# Designing a minibinder against a bacterial EndoU nuclease domain

The target is an EndoU nuclease domain-containing protein from the bacterium Aurantimicrobium, and the sequence shown may be just one domain of it.

Target sequence: MGCPHVEIGATPAVDALLNLARMVFESFAHVPVTEELLRHVWEGEDDINKGGHRFGLGRVRKTEFPEEWTQEDVQRALAETLKSPQVISGRKAPYFCDREVNGVVVRVVLKEGISGLQMHAAYPLCGQGVYRNDPGGKVALPLDLYIWEE

The site combines a largely hydrophobic helical stretch of the target, from A13 to F28, with neighboring strands and loops around P85–Y95 and E112–L117. An 81-residue minibinder approaches it with helices 1 and 3.

Starting binder: DMVVKTLRRLMKTMEIQYKVNKRKAIREGKSIELIEELDRLFREFASKVIQAINTKSKKEQDRLIEEVVRVGYKLNRVMAQ

Here is the predicted structure of the unmutated complex.
Amino acid sequence: MGCPHVEIGATPAVDALLNLARMVFESFAHVPVTEELLRHVWEGEDDINKGGHRFGLGRVRKTEFPEEWTQEDVQRALAETLKSPQVISGRKAPYFCDREVNGVVVRVVLKEGISGLQMHAAYPLCGQGVYRNDPGGKVALPLDLYIWEE
Amino acid sequence: DMVVKTLRRLMKTMEIQYKVNKRKAIREGKSIELIEELDRLFREFASKVIQAINTKSKKEQDRLIEEVVRVGYKLNRVMAQ
């Protein structure tokens, strides 16, 4: 078994860069996916404008995770997005970490709290089985709507 | 270019961590010397990243990447203080 993190043909400088990047990107992995945040994302709050991305909730202007996703799938997707974001954006808080997980682009929104970065929200942006609840009906948001940063 | 994409993402992530850790250090009353070191290291890091992205020579890019890595590890250690 070769080391999965070593790329054949890369120069020593590039190998060192990839090692530093792996360490630095994992710095978001310490942001907890709390039970409270997960409930907000999945079930939402009493205020229908706050969270609630579970398939079938029908909250207006909210995207929903695909029907086959469970709450546990969402929890794992949020953790994976924090551990290995594909796109990181924001000039100042809130910051956004985006990653494709199982055909869905998941966004985790980070705010700055007293002790450092915390999750503020999370939701699917687009992907297989992702719809947004518009007043006139559900709108499909296919995966190719996401414009990957170069 | 995978290297340039990596450098850009690394810069963005380090910028976020630097800002967050600097604000935390100020709130916790850490020394001015520590805060000045964070600023100096981030400026150096950002400068080397920008140079590495913009160089045309692979040999020079690799040299600059080695400096990015050196400064990056040091900046990361100082932010952890």

All structures and effects described here are computed, and real binding may differ. Mutations are always in the binder, and each mutant is made from, and compared with, the best design so far.

## 1. R9K+L10M

This pair of mutations in helix 1 is predicted to boost binding. R9 lies against target F25 and Q86 and hydrogen bonds to the Q86 backbone. K9 keeps F25, reaches target I88 and bonds to the P85 backbone instead. The flexible M10 retains leucine's contacts with target L20, A21 and V24 and adds L17 and F25. Because the mutations arrive together, neither can take the credit alone. Both are carried forward.

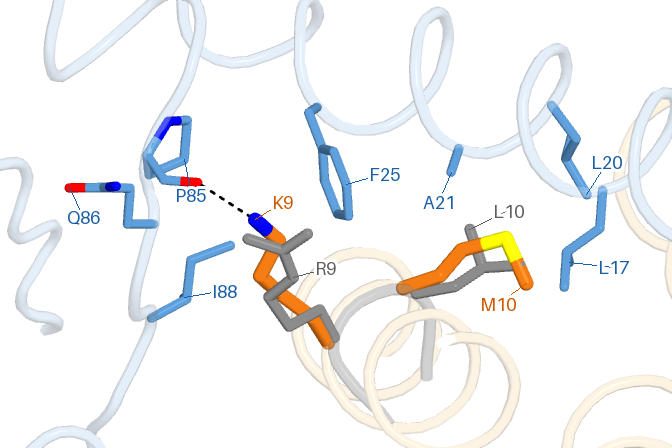
R9K+L10M near target L17, F25, P85, Q86 and I88, with old side chains in gray, new ones in orange and target residues in blue. Throughout, dashed lines are the polar contacts of just the one model drawn; the text goes by what most predictions agree on, which may be fewer bonds.

## 2. Q17K

Predicted binding is weaker with Q17K. In helix 1, Q17 rests against target S27 and hydrogen bonds to it. Lysine keeps the contact but loses the bond, and its charge may be poorly accommodated at the edge of a hydrophobic surface. Glutamine stays.

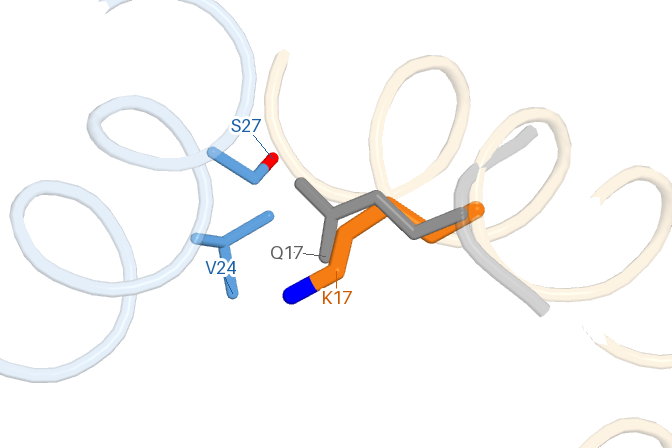
Q17K beside target V24 and S27.

## 3. R27E

R27E is computed to be unfavorable. R27, far along helix 1, hydrogen bonds to the backbone of target I114, whereas glutamate only grazes that residue. Arginine can donate hydrogen bonds to backbone carbonyls, and the shorter, negative glutamate cannot, which probably explains the loss. The mutant is set aside.

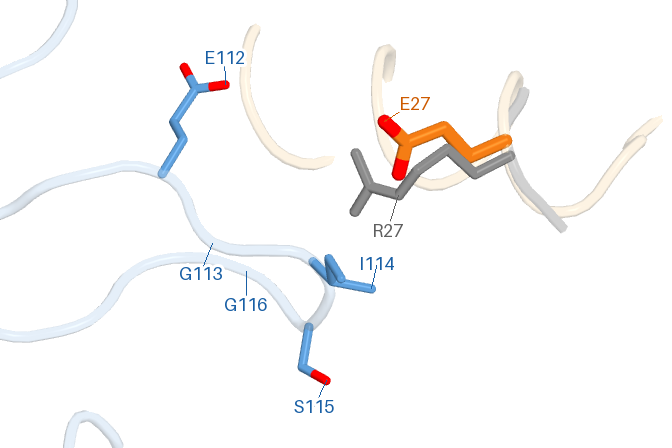
R27E at the target loop from E112 to G116.

## 4. Q17L

With Q17L, the modelled interface improves. Leucine stays against target S27 without glutamine's hydrogen bond, and elsewhere binder E66 loses touch with target A13. These contacts alone do not explain the gain, but a nonpolar side chain plausibly suits the neighborhood of target V24 and F28. Since the bond to S27 is dispensable, lysine's problem may well be its charge. Q17L joins the best design so far.

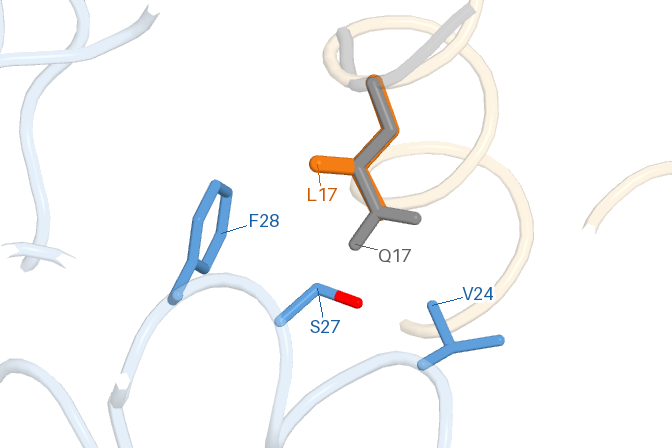
Q17L near target V24, S27 and F28.

## 5. V20N

V20N is predicted to diminish binding sharply. V20 in helix 1 nestles against target E112, G116 and L117. Asparagine keeps G116 and L117 but loses E112, and binder R27 no longer rests on target I114. A polar amide here probably gives up water without finding a good partner in return. Valine is retained.

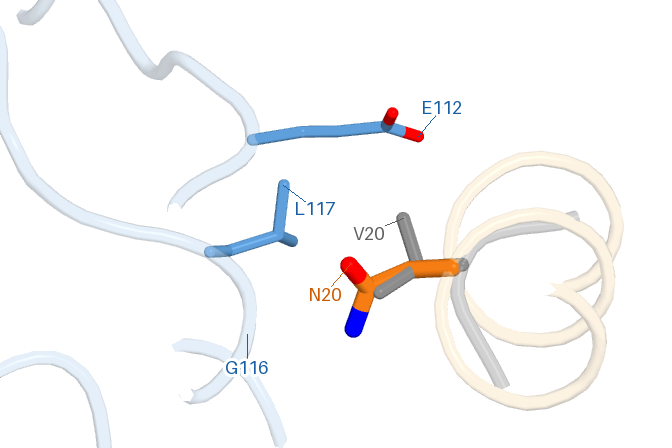
V20N with target E112, G116 and L117.

## 6. K12R

K12R is expected to hurt. K12 in helix 1 runs along target I88 and S89 and hydrogen bonds to the G90 backbone, while arginine keeps only I88. The charge is the same, so the likely cause is shape: the broad guanidinium group may not fit where lysine's small amino group does. Lysine stays.

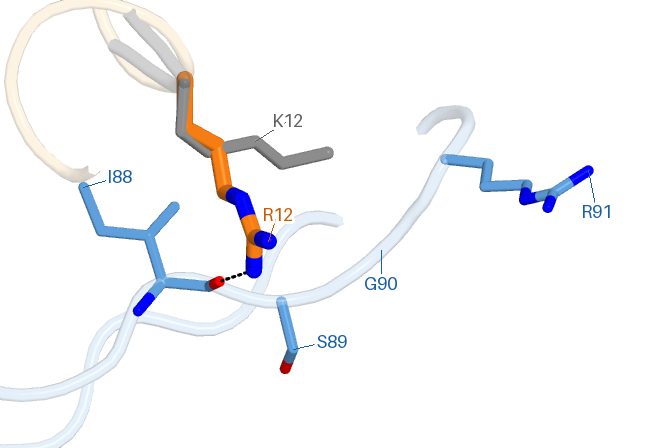
K12R along target I88, S89, G90 and R91.

## 7. Y73R

Y73R leaves predicted binding about the same. Y73 in helix 3 covers target L20 and M23, whereas arginine merely brushes A16, N19 and L20. Binder N76 also loses target M23. These contacts therefore seem to contribute little, and the mutation is not adopted.

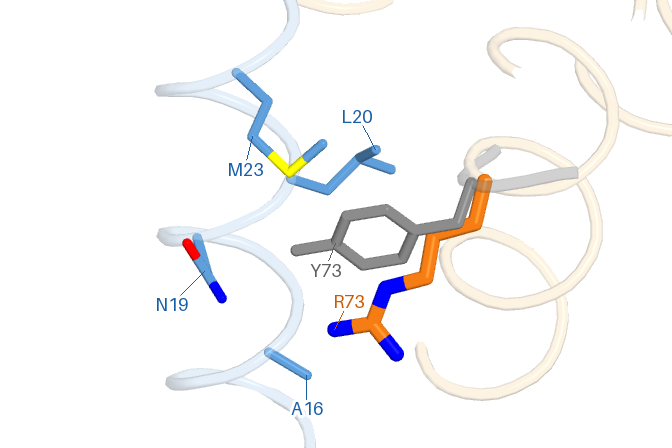
Y73R facing target A16, N19, L20 and M23.

## 8. I16Q

The modelled interface deteriorates badly with I16Q. I16, in the middle of helix 1, sits against the aromatic rings of target F28 and Y95. Glutamine finds no lasting contact, and the binder shifts. K9 and K12 lose their bonds to the target backbone, while binder Y73 and R77 meet target V87 and W148. The hydrophobic isoleucine appears to hold the helix in position, and it is kept.

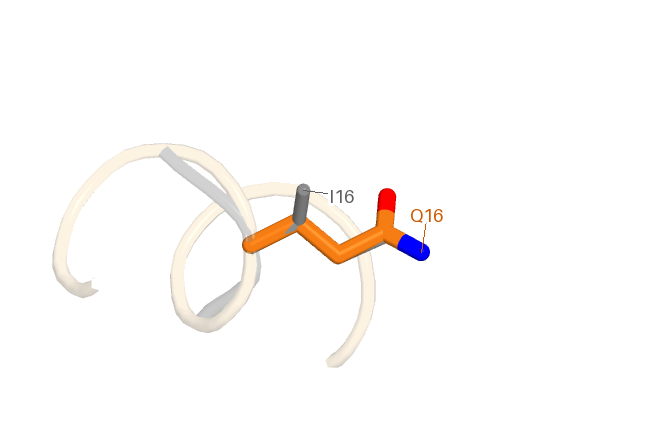
I16Q, with the old binder laid onto the new pose.

## 9. I65D

I65D is computed to be strongly unfavorable. I65 in helix 3 contacts target A13 and L17. With aspartate, the binder has no reliably predicted placement, so new contacts cannot be described. Burying a carboxylate against these nonpolar residues would be costly, which is a likely explanation. The mutant is discarded.

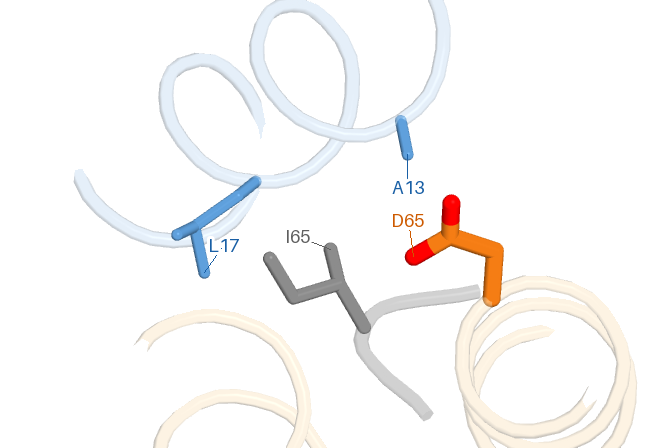
I65D near target A13 and L17, with the mutant laid onto the earlier design's pose.

## 10. L17E+R23K

Predicted binding is far weaker with L17E+R23K, both in helix 1. Binder L17 touches target S27, and R23 forms a salt bridge with target E112. Neither replacement holds a steady contact, and binder M10 loses target F25. A charge at position 17 could be harmful, as lysine suggests, or the lost salt bridge could matter, but this mutant cannot separate them. Neither mutation is kept.

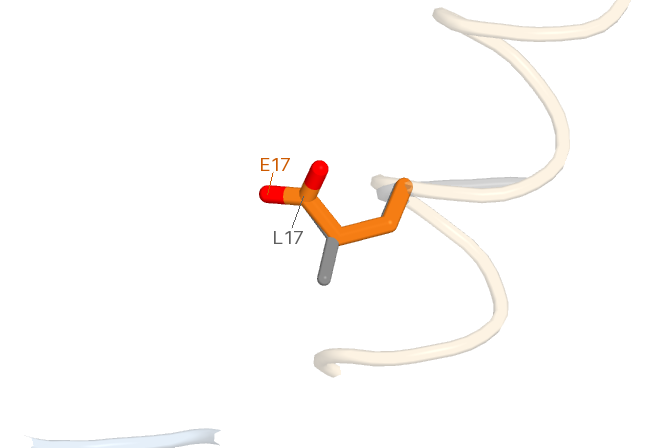
L17E, with the old binder laid onto the new pose.

## 11. T13A

T13A is expected to help. T13 in helix 1 faces target V24, F25 and F28. Alanine keeps F25 and F28 but gives up V24. Nearby, binder K9 gains contact with target I88 and binder L17 with target F28, although M10 loses F25. Alanine removes a hydroxyl from a nonpolar patch and favors helix formation, and its small size may let its neighbors settle closer. This mutant becomes the best design so far.

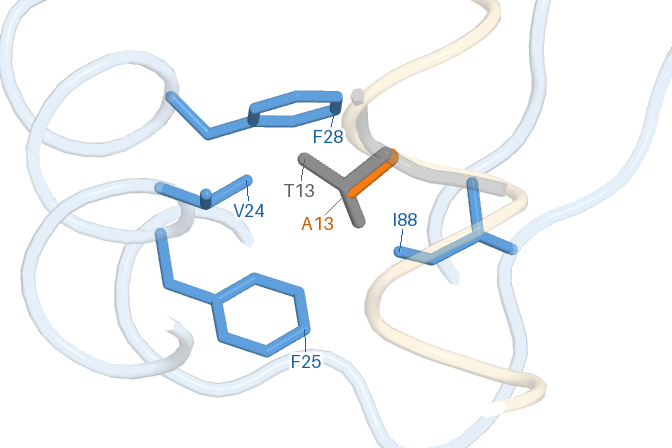
T13A among target V24, F25, F28 and I88.

## 12. T6Y

T6Y makes no appreciable difference to predicted binding. Early in helix 1, T6 touches target L17, and tyrosine extends this to L18 and A21. Binder M14 and L17 gain target V24, but binder V3 loses target V14. The gains and losses may offset one another, and threonine remains.

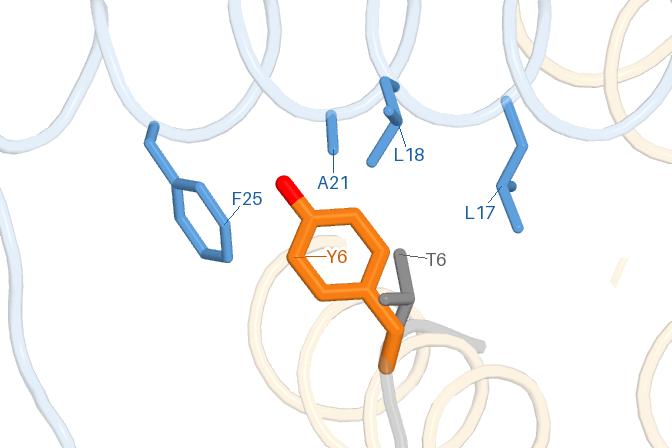
T6Y near target L17, L18, A21 and F25.

## 13. K5R

K5R is computed to be roughly neutral. K5, near the start of helix 1, forms a salt bridge with target E150, and arginine has no consistent partner. An exposed bridge to the last residue of the target chain is probably worth little, since water competes for both charges. The mutation is not taken up.

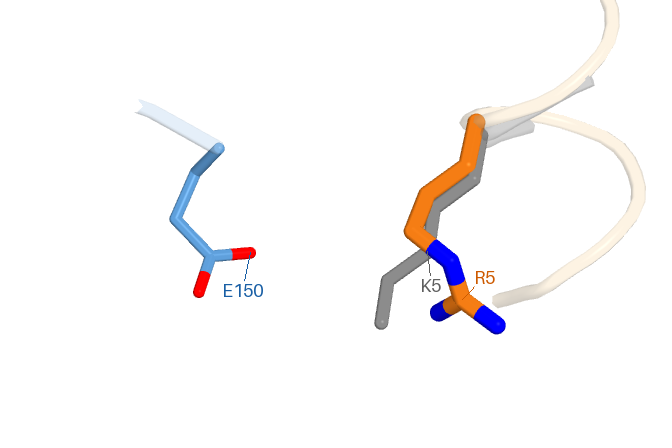
K5R and target E150.

## 14. M10L+Y73V

With M10L+Y73V, the modelled interface is about as good as before. Leucine at position 10 keeps target L20, A21 and V24 but loses L17. Valine at 73 hardly reaches target L20 and M23, which tyrosine covers. As with Y73R, the aromatic ring seems dispensable. The best design so far is unchanged.

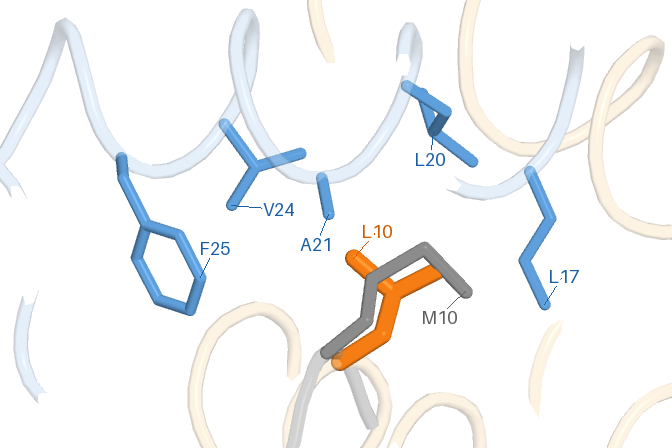
M10L among target L17, L20, A21, V24 and F25.

## 15. M10L

On its own, M10L is expected neither to help nor to hurt. Leucine again loses target L17 while keeping L20, A21 and V24, so either hydrophobic side chain appears to serve. This hints that R9K supplies the gain in the first mutant, although the surrounding sequence has since changed. Methionine stays.

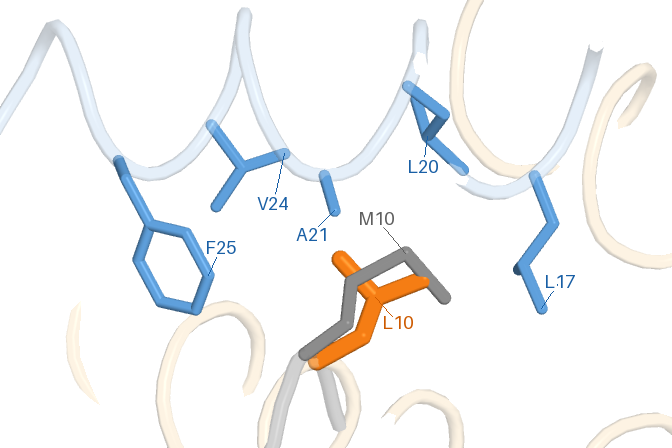
M10L alone, with target L17, L20, A21, V24 and F25.

## 16. E66L

Predicted binding holds level with E66L. Glutamate and leucine both touch target A13 from helix 3, while binder V69 trades target L17 for L20. The contact apparently depends little on charge, and the mutation is not carried forward.

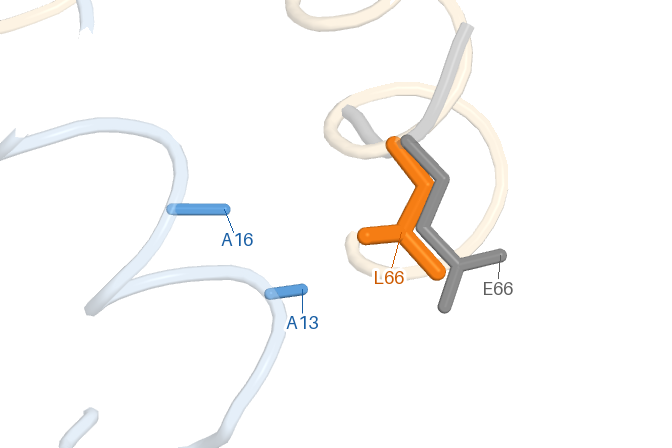
E66L next to target A13 and A16.

## 17. V71I

V71I has essentially no computed effect on binding. Neither valine nor isoleucine at this helix 3 position keeps in contact with the target, so the extra carbon has nothing there to engage. Valine is kept.

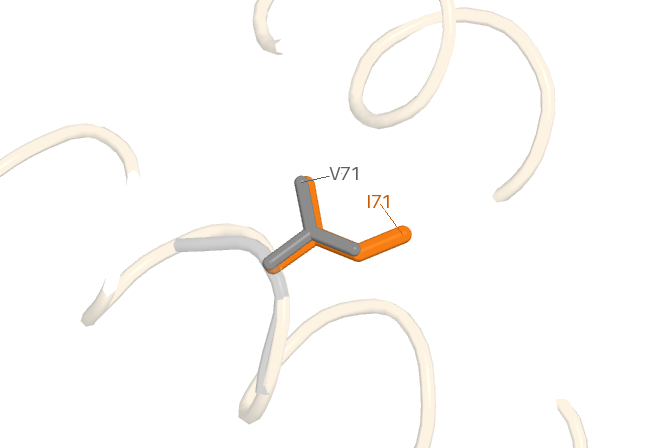
A close-up of V71I in the binder.

## 18. V68I

The modelled interface neither improves nor deteriorates with V68I. Both side chains only skim target L20 from helix 3, and binder V69 loses target L17. Slightly more bulk does not seem to close the gap, so V68 remains.

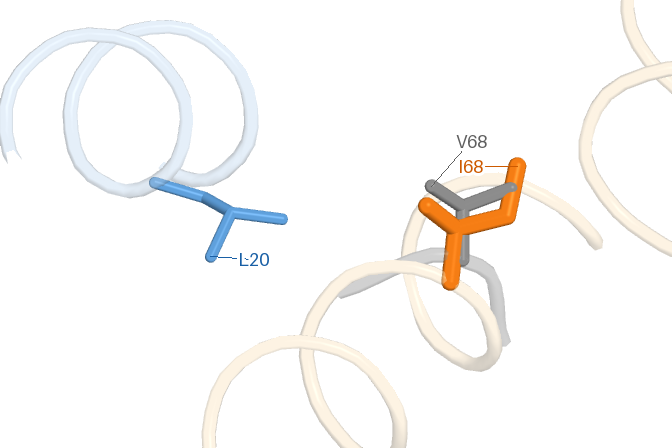
V68I near target L20.

## 19. R27I

R27I is predicted to diminish binding greatly. In the best design so far, R27 lies against target I114 and hydrogen bonds to the backbones of G113 and I114. Isoleucine loses hold of the loop, and the binder shifts position. Together with R27E, this suggests that the loop needs a long hydrogen bond donor, which a hydrophobic side chain cannot replace. Arginine is retained.

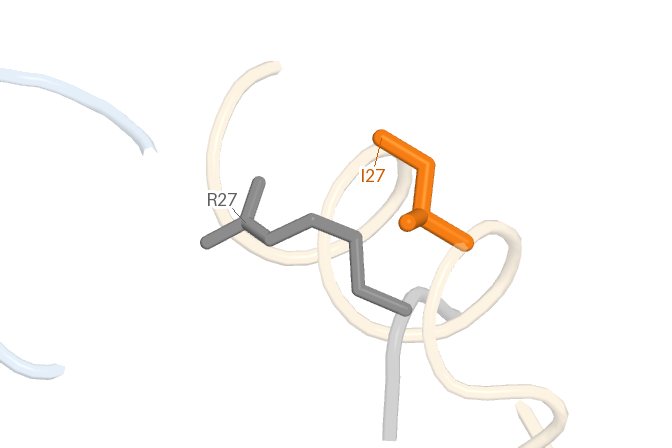
R27I, with the old binder laid onto the new pose.

## What the predictions favor

The best design overall carries R9K+L10M+T13A+Q17L. Its predicted binding is far stronger than that of the starting binder, and its interface is modelled with confidence.

Final binder: DMVVKTLRKMMKAMEILYKVNKRKAIREGKSIELIEELDRLFREFASKVIQAINTKSKKEQDRLIEEVVRVGYKLNRVMAQ

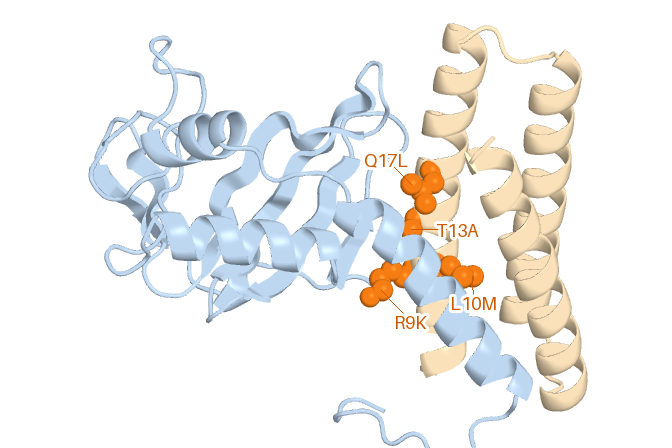
The final complex, with the target in pale blue, the binder in pale orange and side chains that differ from the start as orange spheres.

The predictions favor a nonpolar face on binder helix 1. I16 meets target F28, Y95 and L117, and V20 meets the target's E112–L117 segment. Methionine or leucine suits position 10, small alanine suits 13, and leucine is preferred at 17. On helix 3, the hydrophobic I65 covers target A13 and L17.

Around this face, the models favor long, positive side chains that reach the target backbone: K12 to G90, R27 to G113 and I114, and probably K9 to P85. The salt bridge from R23 to target E112 is sensible to preserve, although it is never tested alone. Binder positions 5, 6, 66, 68, 71 and 73 tolerate the replacements tried, with no predicted gain.

The changes to avoid, on these predictions, are polar or charged side chains at binder positions 16, 20 and 65, a charge at 17, and replacement of K12 or R27. At position 12, even arginine is a poorer choice than lysine.